# Designing a minibinder against a DUF2141 domain-containing protein

A surface built from loops and strands poses a mixed chemical problem. Its exposed backbone groups need hydrogen-bond partners to replace the water they lose on binding, while its aromatic and aliphatic side chains need nonpolar neighbors of matching shape. The DUF2141 domain-containing protein from Sphingobacteriales bacterium UPWRP_1 presented such a site to a 63-residue minibinder.

Target sequence, possibly a single domain of the protein: MTTFFAGLLLLNLLTLPTATPETKPLTITVQQLTNTTATIYIAVYNKAEGFGQNTAIYRGAQVTPNGKNSATAVIPDLAYGTYAVALFQDVNGNGKLDTGFFGIPKEPYGFSNNFKPVFSGPTFEKCRFNYSEQNALVVISLIQ

Starting binder sequence: SIVDIIIEIYKKAIFQPPPKYEEYVELGVPEEKAKKVAKLMNKYWQNGFNEKKARKQLKEILQ

This is the structural model for those sequences.
């Protein structure tokens, strides 16, 4: 009843299914759309490692504006904590974030905290926000 | 392999959805299988990527 019993207890504590707490859904509102029909692809990240990369996306979503100059996506079953959001509008319908001169996106894009990558690229630290019961709405303005 | 190519396309992308099935057809994947590949890779994009599991499931689809 020594190391074996303690090892089993630790395994049960560490291997319990990660049940997502019942939380207020994260709402992401995208504003300043000049294109009112093209799909917006939204990537939610929960850590700095790999921020911006597809392999590090924690949750992905998409939303269609349906003729409006804003669009809202809802991310259910997300634990409260620190996140960052990156998104773009797929204006040409190819499902890709096209980049132009100096790697600047050719398509409308945005980040949480409305980070604008003028002198530096986006980082998780610059884009992060605390998602909580009192803060479950993120508003992002597209950069054209 | 075709599995390696599909995985590298996903890994090199920056916060964008994986290719539509037509792009897998252009890589030589038969259309029926290409639709299954696209569905699988979109599920990973929406819910989180696991390379080992994705490679196994891609091999099963493409056999």
């Amino acid at each position: 009843m020594t190391t074996f019993f303690a090892g089993l207890l630790l395994l049960n504590l560490l291997t319990l299914p990660t049940a997502t707490p019942e939380t207020k859904p994260l709402t992401i509102t995208v504003q300043q759309l000049t294109n009112t029909t093209a799909t917006i692809y939204i990537a939610v990240y929960n850590k700095a490692e790999g921020f911006g990369q597809n392999t590090a996306i924690y949750r992905g979503a998409q939303v269609t504006p349906n003729g409006k100059n804003s669009a809202t996506a809802v991310i259910p079953d997300l634990a409260y904590g620190t996140y960052a959001v990156a998104l773009f509008q797929d204006v040409n319908g190819n499902g890709k974030l096209d980049t132009g001169f100096f790697g600047i996106p050719k398509e409308p894009y945005g980040f949480s905290n409305n980070f604008k990558p003028v002198f530096s690229g986006p980082t998780f630290e610059k884009c992060r926000f605390n998602y909580s019961e009192q803060n479950a709405l993120v508003v992002i303005s597209l950069i054209q | 392999s075709i599995v390696d190519i599909i995985i590298e396309i996903y890994k090199k992308a920056i916060f964008q959805p994986p290719p539509k099935y037509e792009e897998y057809v252009e890589l030589g994947v038969p259309e029926e299988k290409a639709k299954k590949v696209a569905k699988l890779m979109n599920k990973y994009w929406q819910n989180g990527f696991n390379e080992k599991k994705a490679r196994k499931q891609l091999k099963e689809i493409l056999q």

Every structure and outcome below was computed, and none was tested in the laboratory. Each mutant was made from the best design so far and compared with it, and all replacements were in the binder.

## The loop after the first helix

The first mutant, p.Lys20His, was expected to hurt. In this binder loop, Lys20 had donated a hydrogen bond to the backbone of target Gly93. With histidine, the binder could not be placed reliably on the target. The shorter, stiffer side chain may have been unable to reach that backbone, and lysine was retained.

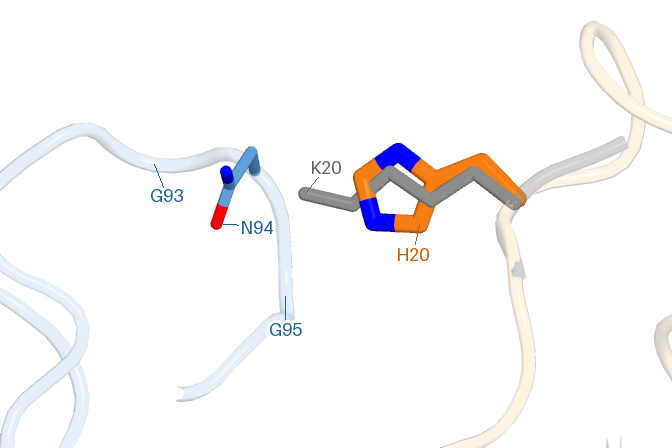
The p.Lys20His replacement near target Gly93, Asn94 and Gly95, with the old side chain in gray, the new one in orange and target residues in blue. Throughout, dashed lines are the polar contacts of just the one model drawn; some don't hold up in repeat predictions, and the text doesn't count them.

The replacement p.Phe15Thr was also expected to hurt. Binder Phe15 had nestled among target Tyr45, Gly52, Ala86, Leu87, Phe88 and Leu97, while its backbone hydrogen-bonded to target Gly52 and Asn54. The mutant gave no trustworthy complex and was dropped. Small, polar threonine probably could not fill this largely nonpolar pocket.

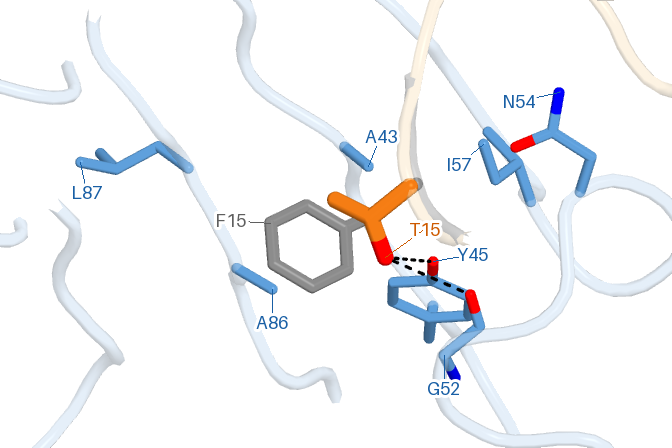
The p.Phe15Thr replacement among target residues including Tyr45, Gly52, Ala86 and Leu87.

At the next loop position, p.Gln16Phe was expected to hurt badly. Binder Gln16 had rested against target Phe88 and Lys96, with hydrogen bonds from its backbone to target Asn54 and from its side chain to the backbone of target Leu97. The mutant's placement was uncertain, and glutamine stayed. A phenyl ring cannot make that side-chain bond, and it may also have been too bulky.

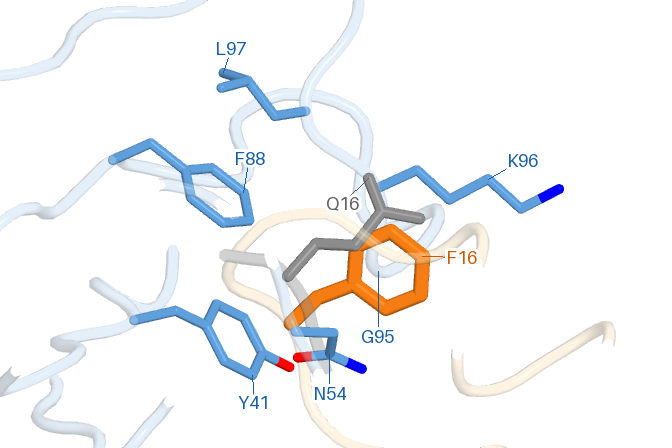
The p.Gln16Phe replacement beside target Asn54, Phe88, Lys96 and Leu97.

## The helix ends and the loops beside them

In the binder's third helix, p.Gln46Arg was expected to help, and this mutant became the best design so far. Glutamine and arginine made the same backbone-to-backbone hydrogen bond with Gly60, in a target strand. Arginine added length and positive charge, but the contacts did not reveal why it was preferred.

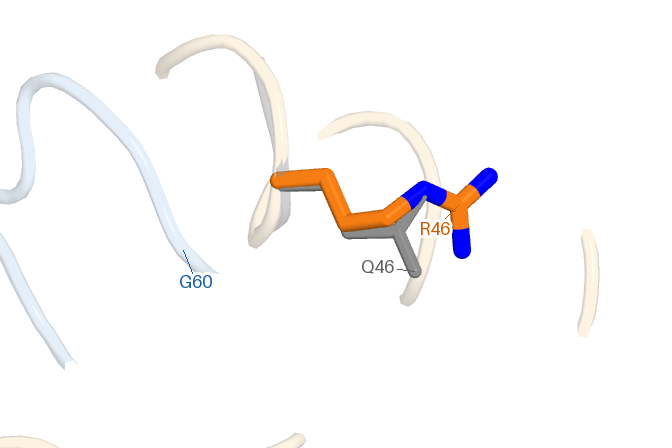
The p.Gln46Arg replacement next to target Gly60.

Near the end of the binder's first helix, p.Lys12Leu was expected to hurt and was set aside. Neither lysine nor leucine touched the target consistently, so the contacts offered no explanation. In general, exchanging a charged residue for a greasy one brings little benefit unless the new side chain becomes buried.

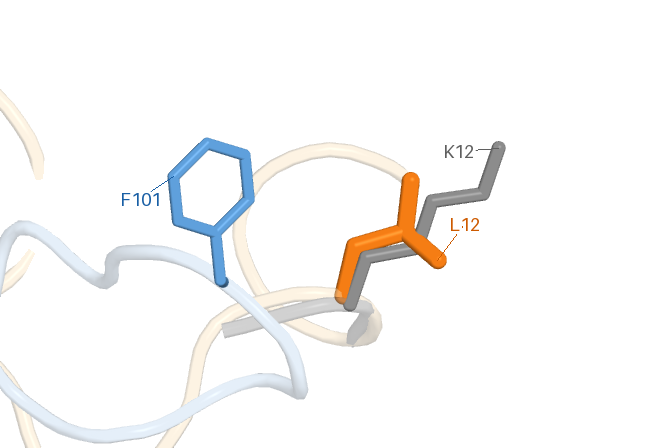
The p.Lys12Leu replacement, shown with target Phe101.

Back in the loop, p.Gln16Ser was expected to help greatly, and it joined Arg46 in the best design so far. Binder Ser16 gave up glutamine's packing against target Lys96, but kept the contact with target Phe88 and the hydrogen bonds to target Asn54 and Leu97. New hydrogen bonds linked the backbone of binder Tyr10 to target Asn54, and binder Arg46 to target Gln62. Meanwhile, binder Ala13 stopped packing against target Asn54, as did binder Trp45 against target Ile57.

Together with the phenylalanine result, this suggested a tight space that needed a hydrogen-bond donor. Serine supplied one in a smaller volume, perhaps letting the whole binder settle more comfortably.

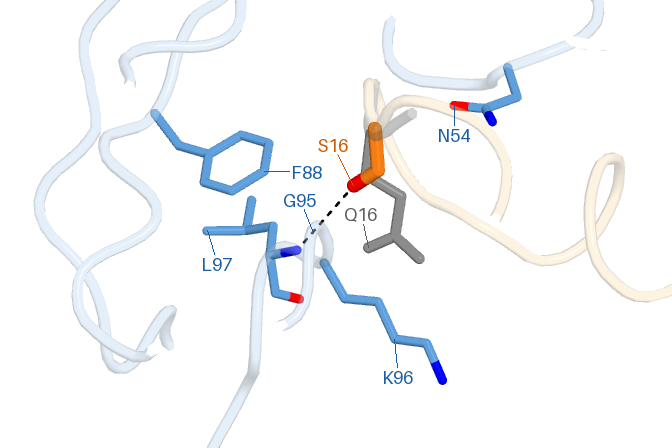
The p.Gln16Ser replacement beside target Asn54, Phe88, Lys96 and Leu97.

Just beyond the binder's third helix, p.Gly48Val was expected to hurt. Glycine had only grazed target Ile57 and Tyr58, whereas valine packed against Tyr58. Binder Trp45 also regained target Ile57, and binder Asn47 hydrogen-bonded to target Arg59. These additions did not account for the outcome. One possibility was strain, since glycine can adopt loop conformations that branched valine cannot. Glycine was kept.

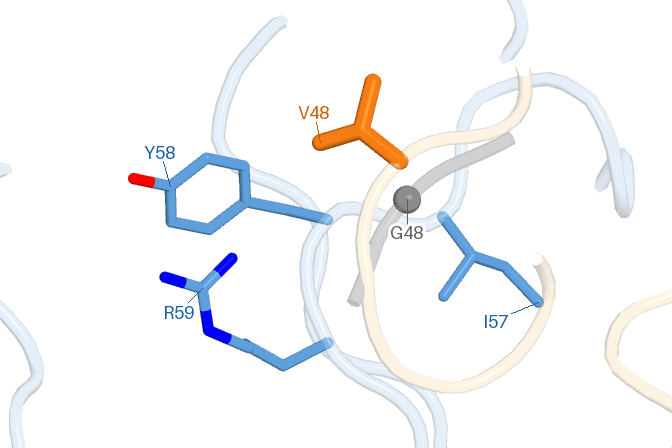
The p.Gly48Val replacement near target Ile57, Tyr58 and Arg59.

The double mutant p.Lys11His/p.Ala13Ser was expected to hurt considerably and was not carried forward. In the binder's first helix, His11 lay against target Thr55 as lysine had. In the adjoining loop, Ser13 kept alanine's backbone bond with target Asn54 and also packed against that residue. Binder Tyr10 gained contact with target Thr55 but lost its backbone hydrogen bond to Asn54. The fit around this short target helix may have been disturbed, although neither replacement could be blamed individually.

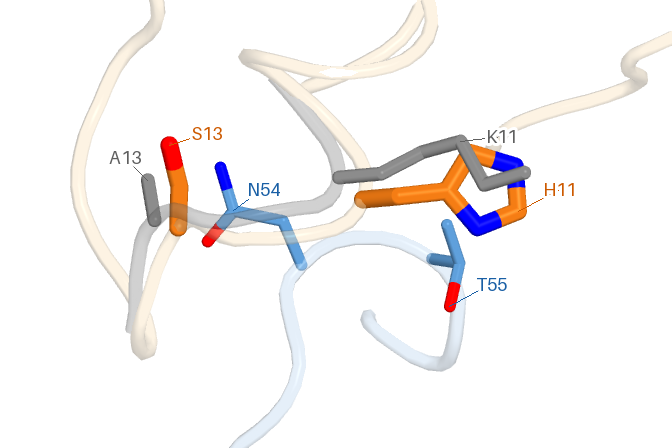
The p.Lys11His/p.Ala13Ser replacements beside target Asn54 and Thr55.

Another pair, p.Pro17Asn/p.Asn47Trp, was likewise expected to hurt severely. Pro17, in the binder's loop, had sat against target Tyr41, Phe88 and Gly95, while Asn47, in its third helix, had merely brushed target Tyr58 and Arg59. No dependable binding arrangement emerged, and both original residues stayed. Losing proline could have loosened the loop, or tryptophan could have crowded the target, but the pair did not separate these possibilities.

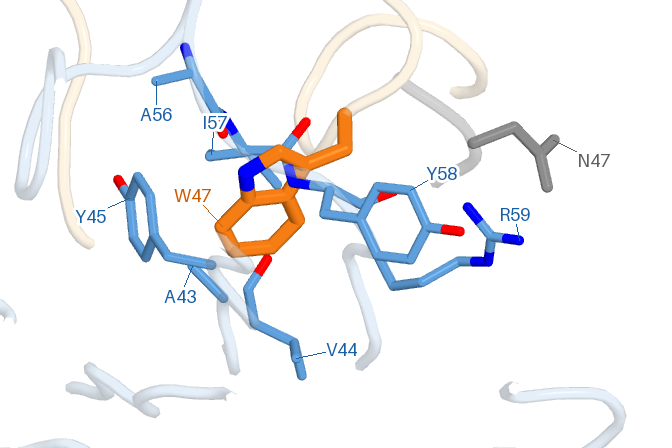
The p.Asn47Trp replacement, with the mutant laid onto the earlier design's pose, near target residues including Tyr45, Ile57, Tyr58 and Arg59.

## Along the loop from residue 13 to residue 20

The mutant p.Ile14Lys was expected to hurt, so isoleucine remained. Binder Ile14 had made glancing contact with target Gly52, Asn54, Leu97 and Thr99. Lysine kept these faint contacts except that with Thr99, and the bond between binder Arg46 and target Gln62 disappeared. Such small changes gave no firm explanation, though a charged side chain may have been a poorer neighbor for target Leu97.

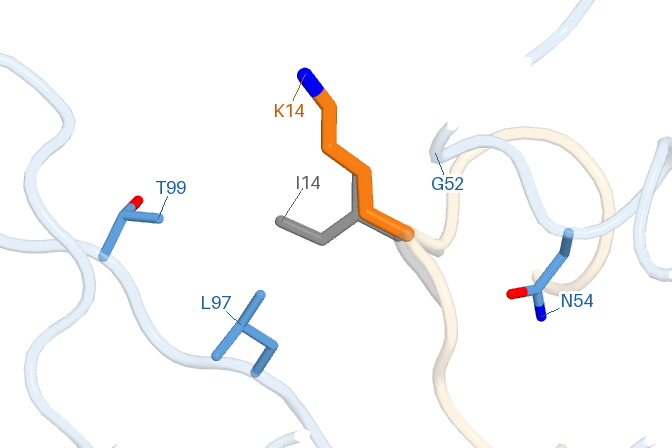
The p.Ile14Lys replacement near target Gly52, Asn54, Leu97 and Thr99.

Combining two loop replacements, p.Phe15Val/p.Ser16Trp was expected to hurt greatly and was discarded. Binder Phe15 had filled its pocket, by then also touching target Phe111, and binder Ser16 had bonded to the backbone of target Leu97. The mutant had no well-defined position on the target. Valine probably underfilled the pocket while tryptophan overfilled the space beside it. Both ideas agreed with earlier single mutants, but the share of each was unknown.

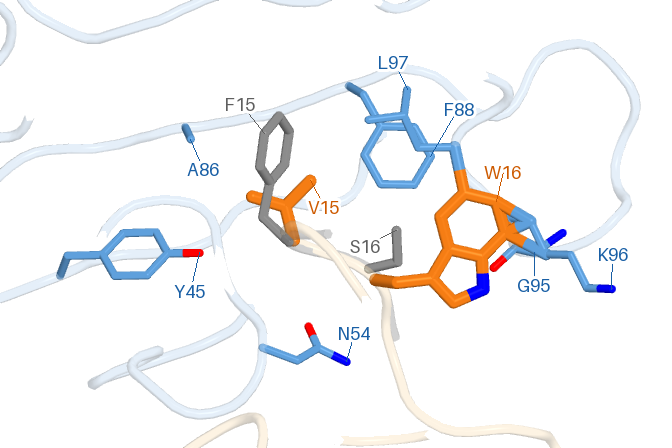
The p.Phe15Val/p.Ser16Trp replacements among target residues including Tyr45, Ala86, Phe88 and Leu97.

The pair p.Ala13Gly/p.Lys20Arg was expected to help, and both replacements entered the best design so far. Binder Gly13 preserved alanine's backbone bond with target Asn54. Binder Lys20 had by this stage drifted to the fringe of target Gly93, and arginine restored a hydrogen bond to its backbone. Arginine's long reach may have succeeded where histidine's did not, and glycine may have eased the turn out of the first helix. Neither was tried alone, so the gain belonged to the pair.

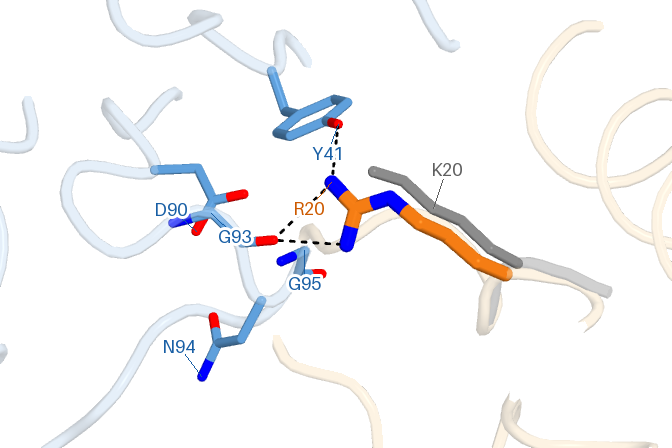
The p.Lys20Arg replacement near target Tyr41, Asp90, Gly93, Asn94 and Gly95.

## The binder's aromatic side chains

In the loop after the binder's third helix, p.Phe49Leu was expected to make little difference. Phenylalanine had leaned on target Thr55, whereas leucine only skimmed target Ile57, and binder Arg46 lost its bond to target Gln62. Neither lost contact therefore seemed essential. With no clear advantage to leucine, phenylalanine was retained.

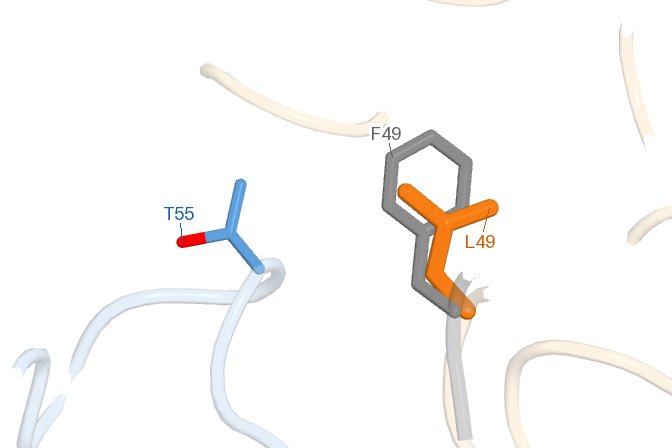
The p.Phe49Leu replacement beside target Thr55.

The replacement p.Phe15His was expected to hurt and was not adopted. Binder His15 kept both backbone hydrogen bonds, packed against target Tyr45, Phe51, Gly52 and Ala86, and added a hydrogen bond to Tyr45. However, it no longer reached target Leu87, Phe88, Leu97 or Phe111. Binder Ser16 also left target Phe88, while binder Trp45 regained target Ile57. The new polar bond apparently did not repay the nonpolar packing lost with the smaller ring.

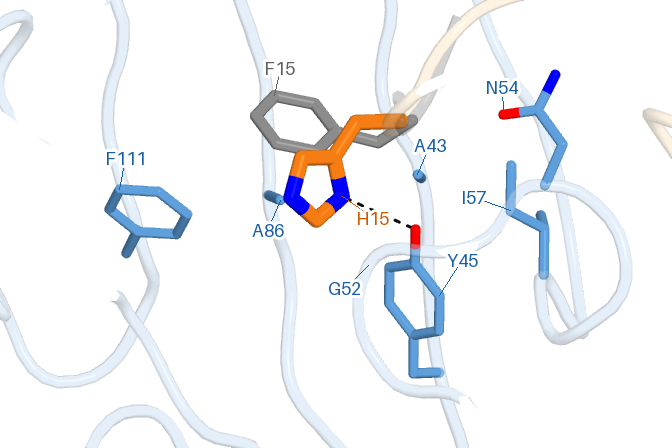
The p.Phe15His replacement among target residues including Tyr45, Gly52, Ala86 and Phe111.

At the same position, p.Phe15Tyr was expected to hurt substantially. Binder Tyr15 kept much of phenylalanine's packing and the backbone bond with target Gly52, but lost target Leu87, Phe88 and the bond to Asn54. Binder Ser16 parted from target Phe88, and binder Arg46 from target Gln62. Added packing of binder Tyr10 on target Thr55 and binder Trp45 on target Ile57 did not compensate. The pocket seemed to have no place for an extra hydroxyl, which may have displaced the loop. Phenylalanine stayed.

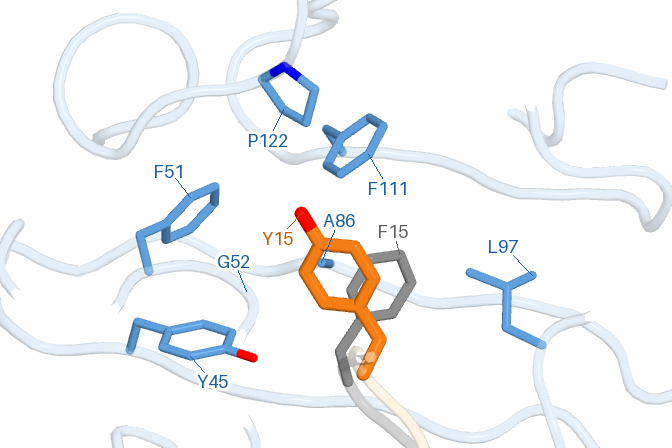
The p.Phe15Tyr replacement among target residues including Tyr45, Ala86, Leu97 and Phe111.

In the binder's third helix, p.Trp45Thr was expected to hurt a great deal and was rejected. Tryptophan had covered target Tyr41, Gly60 and Ala61 and made a backbone bond with Gly60. With threonine, the arrangement of the complex was unresolved. Glycine and alanine leave a shallow patch on a strand, which a broad indole ring can probably cover far better than a short side chain.

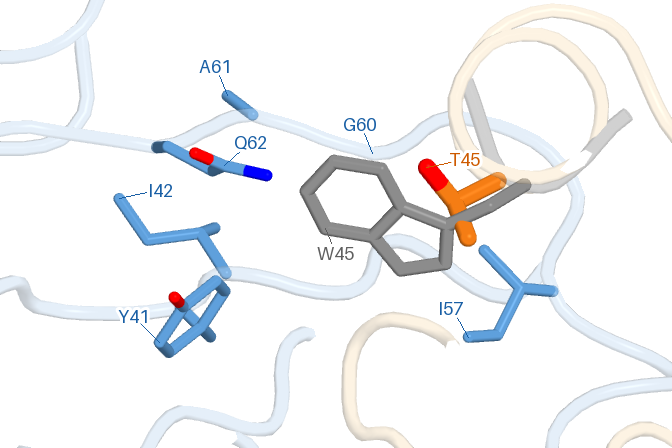
The p.Trp45Thr replacement near target residues including Tyr41, Ile57, Gly60 and Ala61.

## What the target wants from a binder

The best design overall carried p.Ala13Gly/p.Gln16Ser/p.Lys20Arg/p.Gln46Arg. It was predicted to be far better than the starting binder, and its interface was modelled with confidence.

Final binder sequence: SIVDIIIEIYKKGIFSPPPRYEEYVELGVPEEKAKKVAKLMNKYWRNGFNEKKARKQLKEILQ

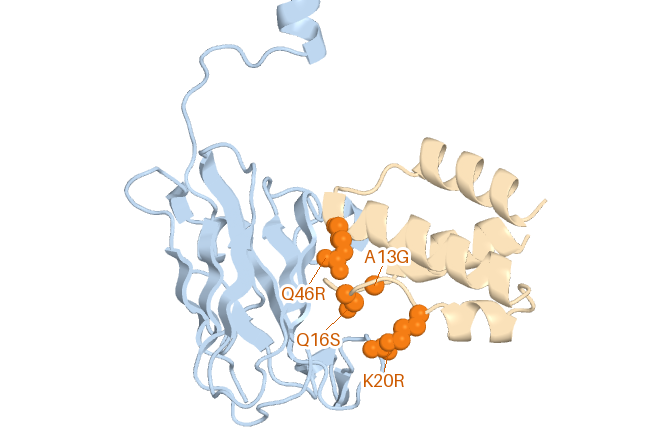
The whole final complex, with the target in pale blue, the binder in pale orange and the side chains that differ from the start as orange spheres.

The predictions favored an interface carried by binder positions 15, 16 and 45. Position 15 called for phenylalanine, large and wholly nonpolar, in the pocket lined by target Tyr45, Ala86, Leu87, Phe88, Leu97 and Phe111. Position 16 called for a small hydrogen-bond donor, serine, facing the backbone of target Leu97. Position 45 called for the broad ring of tryptophan over target Tyr41, Gly60 and Ala61.

Around these, the preferred binder had Arg46 near target Gln62, Ile14 beside target Leu97 and Gly48 after the third helix. Gly13 and Arg20 were favored as a pair. Binder Pro17 packing, the salt bridge from binder Glu23 to target Lys96 and backbone bonds to target Gly52, Asn54 and Gly60 completed the site, although their separate contributions were not established. Binder position 49 tolerated leucine.

The predictions argued against smaller or more polar side chains at binder position 15, bulky rings at 16 and a small residue at 45. They also disfavored leucine at 12, lysine at 14, histidine at 20 and valine at 48. Added contacts alone were a poor guide, and the favored designs kept the aromatic anchors in place with the nearby target backbone hydrogen-bonded.